The target is an NAD(P)-binding protein from leotiomyceta.

Target sequence: MPQTTILITGANRGLGLGLLTRYLSLPSHTLIACVRSPTHPTSLSLTTLPRGPNSTLIVLKLDTSISSDAAAAVREIREKYGVAHLDVVIAAAGICTACPKVAEVDIEELKGHMDINLHAVVALYQATREMLKESKRKGGPMFVAIGSTAGCLGSQPNMPNGLHGPSKAALNWLTIRINAEDEWLNGFVMVPGWVKTDLGIAGAEMLGMDEAATEKMMIGVDESCDGMVRVLGEAMKETHVGRMVSCRGRVMGW

Starting minibinder sequence: MSRSERLYEVLRKSPDPGQLLDELFQAWFQAADSGEDPDLAERLSEKLGALAEAINMRHRASR

A model of the two together, with the target as the first chain:
Amino acid sequence: MPQTTILITGANRGLGLGLLTRYLSLPSHTLIACVRSPTHPTSLSLTTLPRGPNSTLIVLKLDTSISSDAAAAVREIREKYGVAHLDVVIAAAGICTACPKVAEVDIEELKGHMDINLHAVVALYQATREMLKESKRKGGPMFVAIGSTAGCLGSQPNMPNGLHGPSKAALNWLTIRINAEDEWLNGFVMVPGWVKTDLGIAGAEMLGMDEAATEKMMIGVDESCDGMVRVLGEAMKETHVGRMVSCRGRVMGW
Amino acid sequence: MSRSERLYEVLRKSPDPGQLLDELFQAWFQAADSGEDPDLAERLSEKLGALAEAINMRHRASR
């Protein structure tokens, strides 16, 4: 079977790790796991992940705070590992270190959020674009940003979010634009849902959710990641691309 | 221990506190947009506020 090649940023933790684990377990997949520090314990542990038949894992340095790292990573996969194309690029790295009111935003911290959550994603798109064009994936290659409804303009909860919120709004805008400019590329935003991790369960406890409400609103880690893999496999220009899509395939508003 | 203090302890250990923020935003948006459970939407908005405070506490402790 021909290899499906997938590059994921932030691949050693959170959502990126979940997606990496699911894709790596499939047959004939080449996974490029981009991590801030390849020598960090969470990066080293990636080598122990189960692998499907004829599937391989490449772990590379990509610090999203360093704008040139994306180009360096792409050069390395081509020159050192002989990878000729990319079918899917998933920008899963992101930060939210504080939630200030806009009047209290530290401008340098805002710049830092924009660097990680937006500029790094643009740099990744620019660096991977030529390899994505080489894809023979049915339906076209994919550039997927892990986004957030925190970037939605039409509806906002009553809470401060002056660093993370604007960065996610800008990311949503640029992902739509990328999809429109590159007719051969499927660009869209994916959101993972409310996941039953230790942190997600702590959030549900704060809400006083009973079991029925939890089952309705929350999703298991395996179901979330499997759902996202399925949506990515089914996405088409006519249905999902250029939009914000949940792990269950629902097209979300802006 | 209060609910906010329990959340802060879990956040302190988490490598990705922004992930819960994104997830609760999605849950809030879904509840608010659908209109199916306006009481849930209000509770989620309140809990997003509490989560923001916990993230800010973590941030101050790291400076």
């Amino acid at each position: 079977m021909p290899q499906t090649t997938i590059l994921i940023t932030g691949a050693n933790r959170g959502l990126g790790l979940g997606l990496l684990t699911r894709y790596l377990s499939l047959p004939s997949h080449t996974l490029i796991a981009c991590v801030r520090s390849p020598t960090h314990p969470t990066s080293l542990s990636l080598t122990t992940l189960p692998r499907g038949p004829n599937s391989t894992l490449i772990v590379l340095k990509l610090d999203t705070s360093i704008s040139s790292d994306a180009a360096a990573a792409v050069r390395e996969i081509r020159e050192k590992y002989g990878v000729a194309h990319l079918d899917v690029v998933i920008a899963a790295a992101g930060i939210c270190t504080a939630c200030p009111k806009v009047a209290e935003v530290d401008i340098e911290e805002l710049k830092g959020h924009m660097d990680i959550n937006l500029h790094a994603v643009v740099a990744l798109y620019q660096a991977t674009r030529e390899m994505l064009k080489e894809s023979k994936r049915k339906g076209g290659p994919m550039f997927v940003a892990i986004g957030s409804t925190a970037g939605c303009l039409g509806s906002q909860p009553n809470m401060p979010n002056g660093l993370h919120g604007p960065s996610k709004a800008a990311l949503n805008w640029l992902t739509i634009r990328i999809n429109a400019e590159d007719e051969w590329l499927n660009g869209f935003v994916m959101v993972p849902g409310w996941v039953k991790t230790d942190l997600g369960i702590a959030g549900a406890e704060m809400l006083g959710m009973d079991e029925a409400a939890t089952e309705k609103m929350m999703i298991g880690v395996d179901e979330s990641c499997d759902g996202m893999v399925r949506v990515l496999g089914e996405a088409m220009k006519e249905t999902h691309v250029g939009r914000m899509v949940s792990c269950r395939g629902r097209v979300m508003g802006w | 221990m209060s609910r906010s203090e329990r959340l802060y302890e879990v956040l302190r250990k988490s490598p990705d506190p922004g992930q819960l923020l994104d997830e609760l935003f999605q849950a809030w948006f879904q509840a608010a947009d659908s209109g199916e459970d306006p009481d849930l939407a209000e509770r989620l908005s309140e809990k997003l506020g509490a989560l923001a405070e916990a993230i800010n506490m973590r941030h101050r402790a790291s400076r």

All structures and outcomes here were predicted by computation, and none was checked by experiment.

The first design made the edit Q26→P in the binder's second helix and was predicted to bind worse. Q26 had rested against the target's V191 and formed hydrogen bonds with its T149 and G193. With proline, the complex could not be modelled reliably. Proline lacks a backbone NH and tends to bend a helix, which probably disturbed this stretch. The starting design remained the current lead.

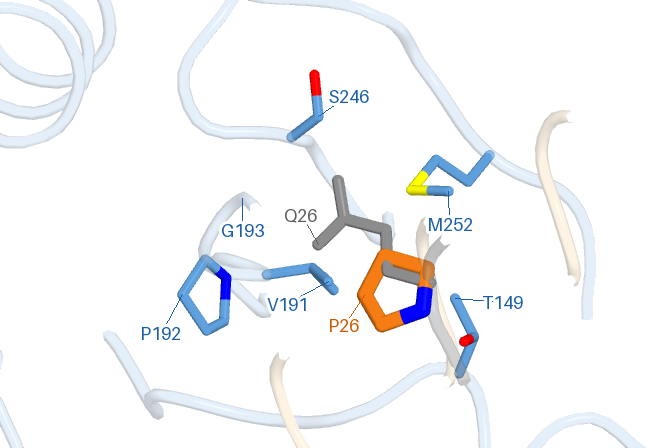
Q26→P near the target's T149, V191 and G193, with the old side chain gray, the new one orange and target residues blue. In every panel, a dashed line is a polar contact in that particular model; the discussion ignores those that don't recur across predictions.

L48→F and I55→L, both in the third helix, together underperformed in silico and were dropped. L48 had lain against the target's P157 and M159, and I55 against its A98 and C99. The edited binder's placement was uncertain, so no new contacts could be read. Both positions stayed hydrophobic, suggesting that shape mattered for at least one.

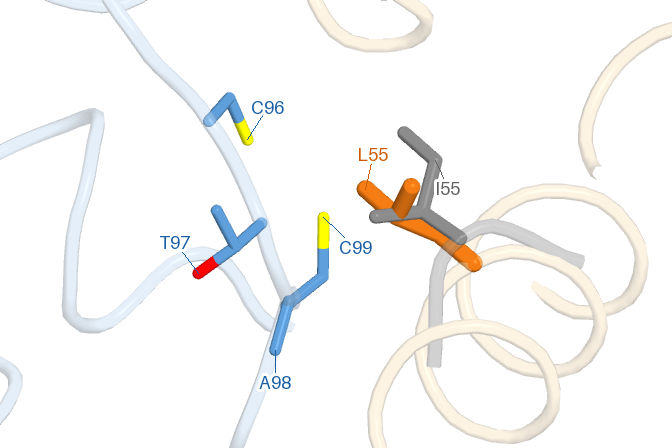
I55→L beside the target's A98 and C99.

With Q26→A and G49→D, predicted affinity rose, and this design became the current lead. A26 kept the backbone hydrogen bond to the target's T149 while giving up glutamine's other contacts. D49 leaned on the target's M159, which glycine had only grazed. Elsewhere, L44 met the target's M209, and K47 hydrogen-bonded to the backbone of its L207. A small residue at 26 may have let the binder settle, and replacing glycine may have steadied the third helix, but the effects could not be separated.

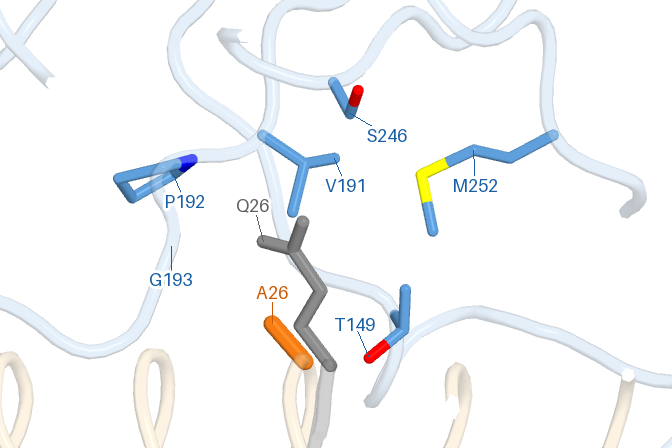
Q26→A near the target's T149, V191 and G193.

A design combining A27→M, W28→H, L40→E and N56→F ranked worse and was set aside. M27 still met the target's M217, but the smaller H28 kept only P157 of the target's S155–P157 stretch that tryptophan had covered. E40 lost leucine's hold on the target's K216 and M217. F56 spread over the target's C96–C99 but could not make asparagine's hydrogen bond to the C99 backbone. The recently gained contacts of L44 and K47 also disappeared. Any of these losses could have contributed.

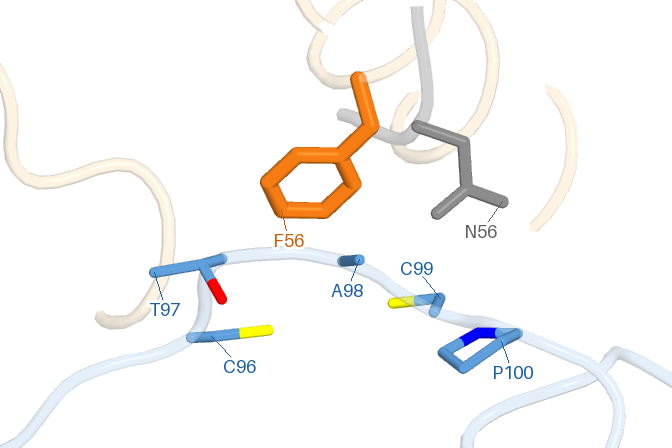
N56→F beside the target's C96, T97, A98 and C99.

Pairing V10→L with N56→F was predicted to destabilize the complex severely, and the current lead stood. V10, in the first helix, had touched the target's M206, and N56 had bonded to its C99 backbone. No dependable binding arrangement emerged. Phenylalanine at 56 had now appeared in two weaker designs, casting suspicion on it, though it was never tested alone.

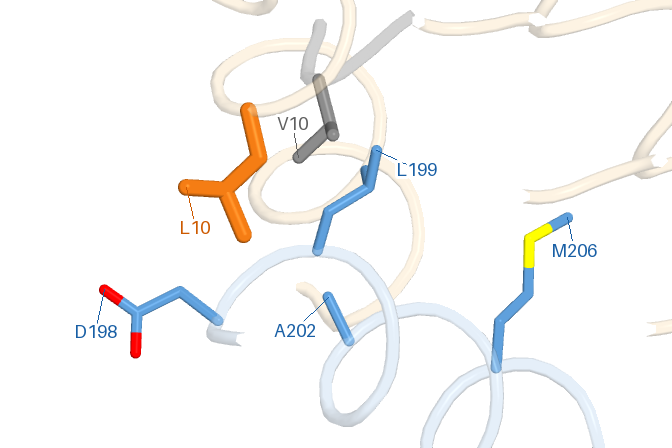
V10→L near the target's L199, A202 and M206.

V10→L returned alongside F25→H, A32→V and I55→M, and the design outperformed the current lead in silico and replaced it. L10 reached the target's L199 and A202, a nonpolar patch suited to leucine. H25 kept a ring against the target's A150 and P157 and added a side-chain hydrogen bond to its T149, which phenylalanine cannot make. V32 only brushed the target's S155, while the flexible M55 lay against its C96 and C99, trading away A98. No single edit could be credited, but leucine at 10 was evidently tolerable, strengthening the suspicion of F56.

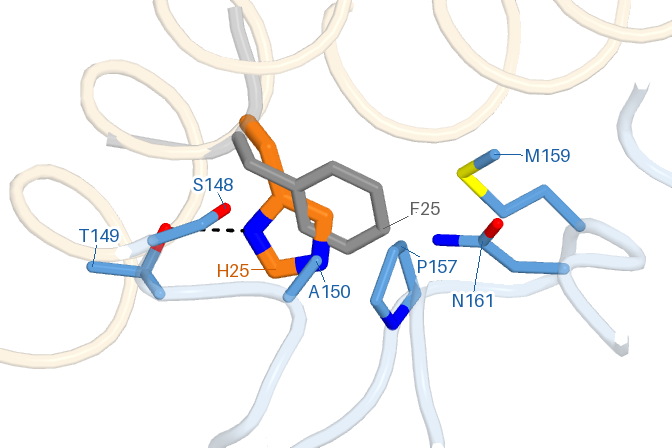
F25→H among the target's T149, A150, P157 and M159.

Predicted affinity fell sharply with Q30→T, E36→P, D37→E and L44→V, so none was kept. The shorter T30 lost glutamine's contact with the target's M217, and V44 no longer reached its M209. In the binder's loop, P36 made no lasting contact, while E37 gained a salt bridge to the target's K216. That charge pair apparently could not offset the poorer packing around the methionines, or perhaps the strain of placing threonine and valine, both branched near the backbone, in helices.

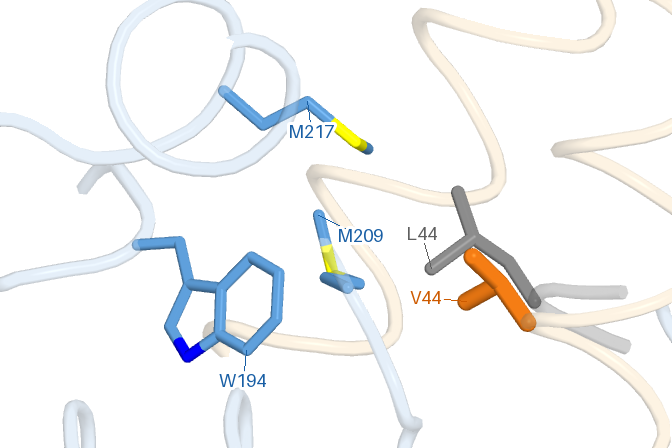
L44→V near the target's W194, M209 and M217.

A31→V with D49→A left predicted binding about the same, and the current lead was retained. V31 came only faintly into contact with the target's M217. D49 by now merely skimmed the target's N158–P160 loop, and alanine did much the same. Both positions seemed peripheral, and the aspartate's charge appeared dispensable.

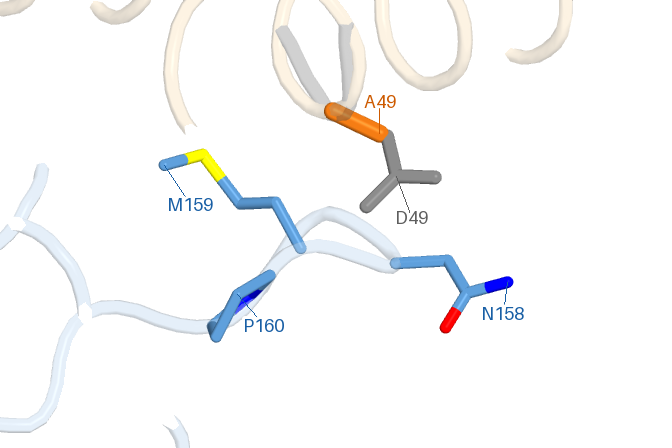
D49→A beside the target's N158, M159 and P160.

The combination of L21→E, E36→K, S45→G and A52→L ranked far worse and was discarded. L21 had nestled against the target's M159, A52 had fitted against its C99 and P160, and S45 had hydrogen-bonded to its N158 backbone. E36 had been marginal. The new complex was too uncertain to interpret. Plausibly, glutamate put a charge in a greasy site, leucine crowded a space sized for alanine, and glycine removed a bonding hydroxyl while loosening the helix.

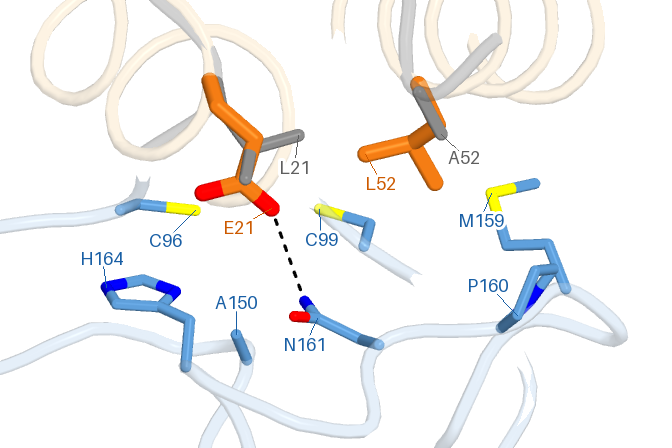
L21→E and A52→L around the target's C99, M159 and P160.

After A26→R and K47→P, the binder was predicted to bind much worse, and the current lead stayed. Arginine gained contacts, reaching the target's V191 and G193 and bonding to its P192 backbone. However, the binder's nearby E23 lost its contact with the target's G193 and its hydrogen bond to the V195 backbone, suggesting that R26 displaced a neighbor. P47 lost lysine's hydrogen bond to the target's L207 and its contact with M209, and probably distorted the third helix. Either edit could have been responsible.

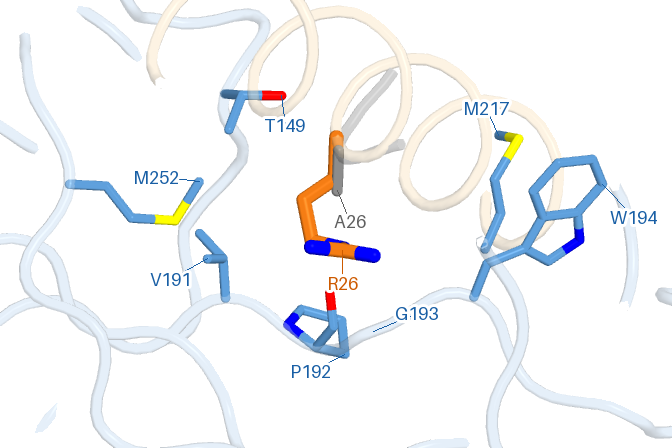
A26→R near the target's T149, V191, P192 and G193.

K47→A together with A50→R was predicted to stabilize the complex, and both edits entered the current lead. A47 still touched the target's L207 but gave up the hydrogen bond to its backbone. R50, one helical turn along, took over that bond and lay against L207, which alanine had scarcely reached. The binder's R6 also regained a salt bridge to the target's E205. Arginine suits an exposed backbone carbonyl, and position 50 may have offered a better approach to it.

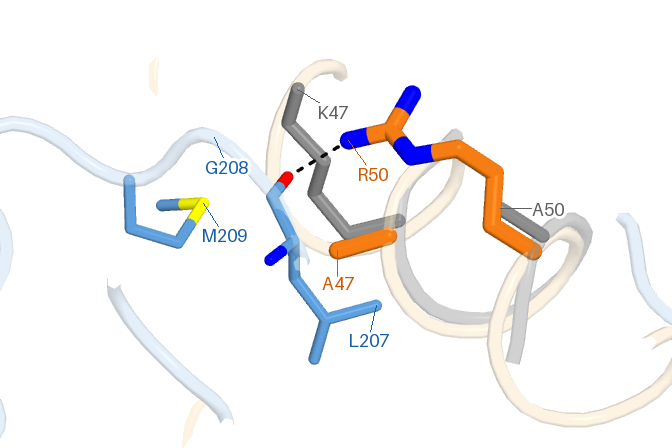
K47→A and A50→R beside the target's L207, G208 and M209.

The lone edit L11→I, in the first helix, ranked better and was carried forward. Neither side chain made steady contact with the target, and the only other change was that H59 lost contact with the target's T97. The contacts did not explain the gain, though altered packing within the binder was possible.

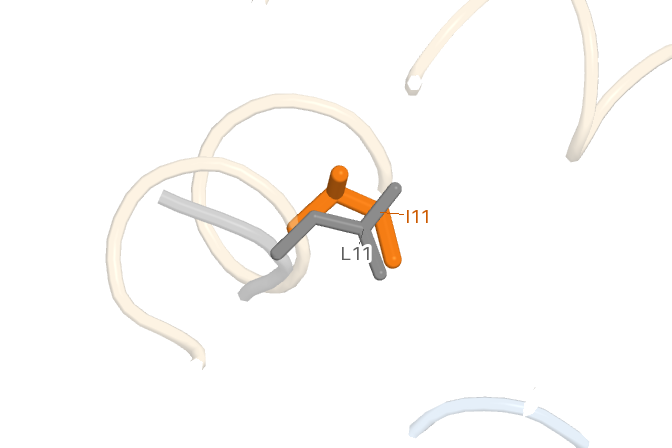
L11→I, with no target residue close enough to be drawn.

R6→Q and D33→E made no appreciable difference in silico and were not adopted. Q6 stayed against the target's M206 but lost the salt bridge to its E205. E33 preserved the salt bridge to the target's R250 and added a hydrogen bond to its G253 backbone, while H25 lost one to the target's A150. Either the changes offset each other or these bonds counted for little.

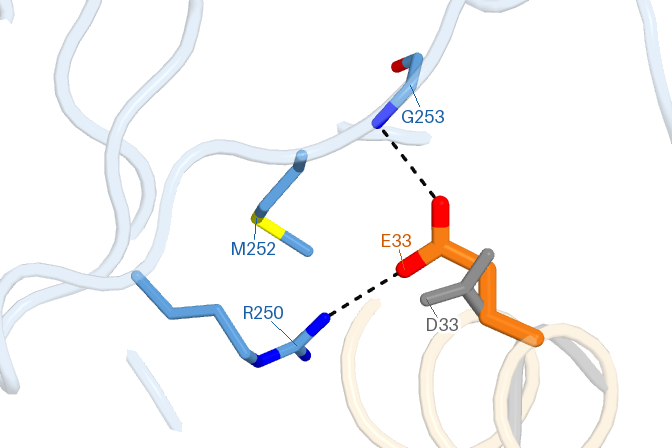
D33→E near the target's R250 and G253.

Introducing L10→K and A27→D caused a large fall in predicted affinity, leaving the current lead in place. L10 had covered the target's L199, A202 and M206, but lysine kept only A202. D27 remained against the target's W194 and M217, putting a carboxylate where a methyl group had been. Both edits brought charge onto nonpolar surfaces, where shedding water was probably costly.

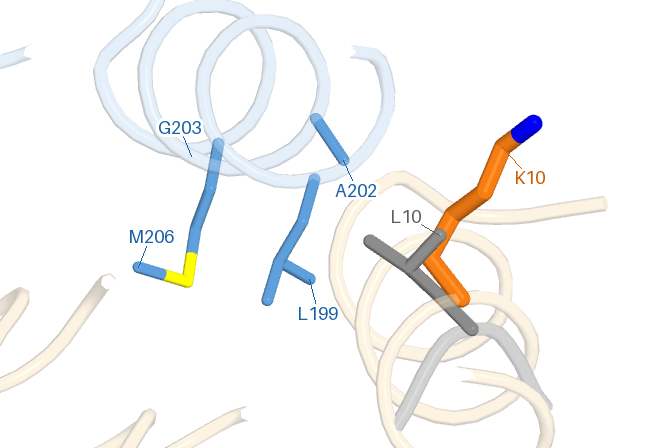
L10→K near the target's L199, A202 and M206.

With F29→A and D39→E, the design ranked about level with the current lead and was not taken up. F29 had spanned the target's T149, C152, M252 and G253, whereas alanine touched only T149. H25 again lost its bond to the target's A150 backbone, and position 39 stayed clear of the target. The contacts did not explain why losing the ring cost so little.

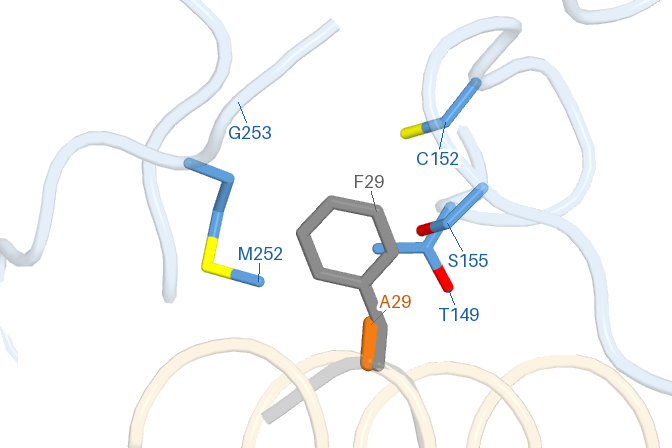
F29→A near the target's T149, C152, M252 and G253.

The best design overall was the one completed by L11→I, which also carried V10→L, F25→H, Q26→A, A32→V, K47→A, G49→D, A50→R and I55→M. It was predicted to bind far better than the starting design, with a confidently modelled interface.

Final minibinder sequence: MSRSERLYELIRKSPDPGQLLDELHAAWFQAVDSGEDPDLAERLSEALDRLAEAMNMRHRASR

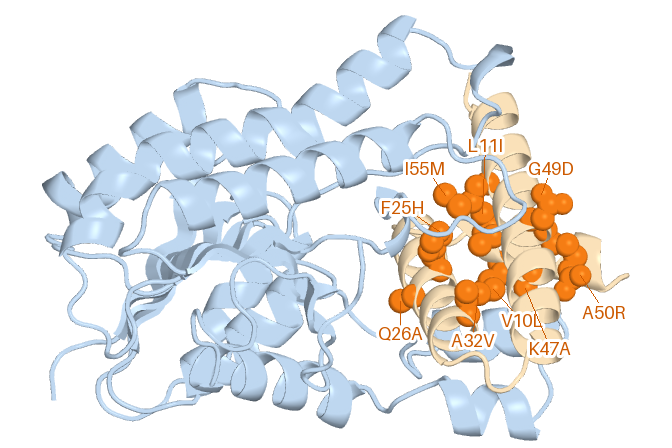
The final complex, with the target pale blue, the binder pale orange and side chains that differ from the start as orange spheres.

The predictions favored nonpolar side chains against this target's greasy patches, though most evidence came from grouped edits. These included the binder's L10 at the target's L199, A202 and M206, and its A27, L40 and L44 around the target's M217. The binder's L21, W28, L48, A52 and M55 covered the target's loops around C99 and P157–P160. Small residues suited binder positions 26 and 52, and position 25 accommodated a ring able to hydrogen-bond to the target's T149.

The favored designs also offered polar partners to the target's backbone: binder E23 to V195, S45 to N158, R50 to L207 and N56 to C99. The binder's F29, D49 and R6 appeared more negotiable. The predictions argued against helical proline at 26 or 47, charge at 10, 21 or 27, a shorter side chain at 44, and phenylalanine at 56.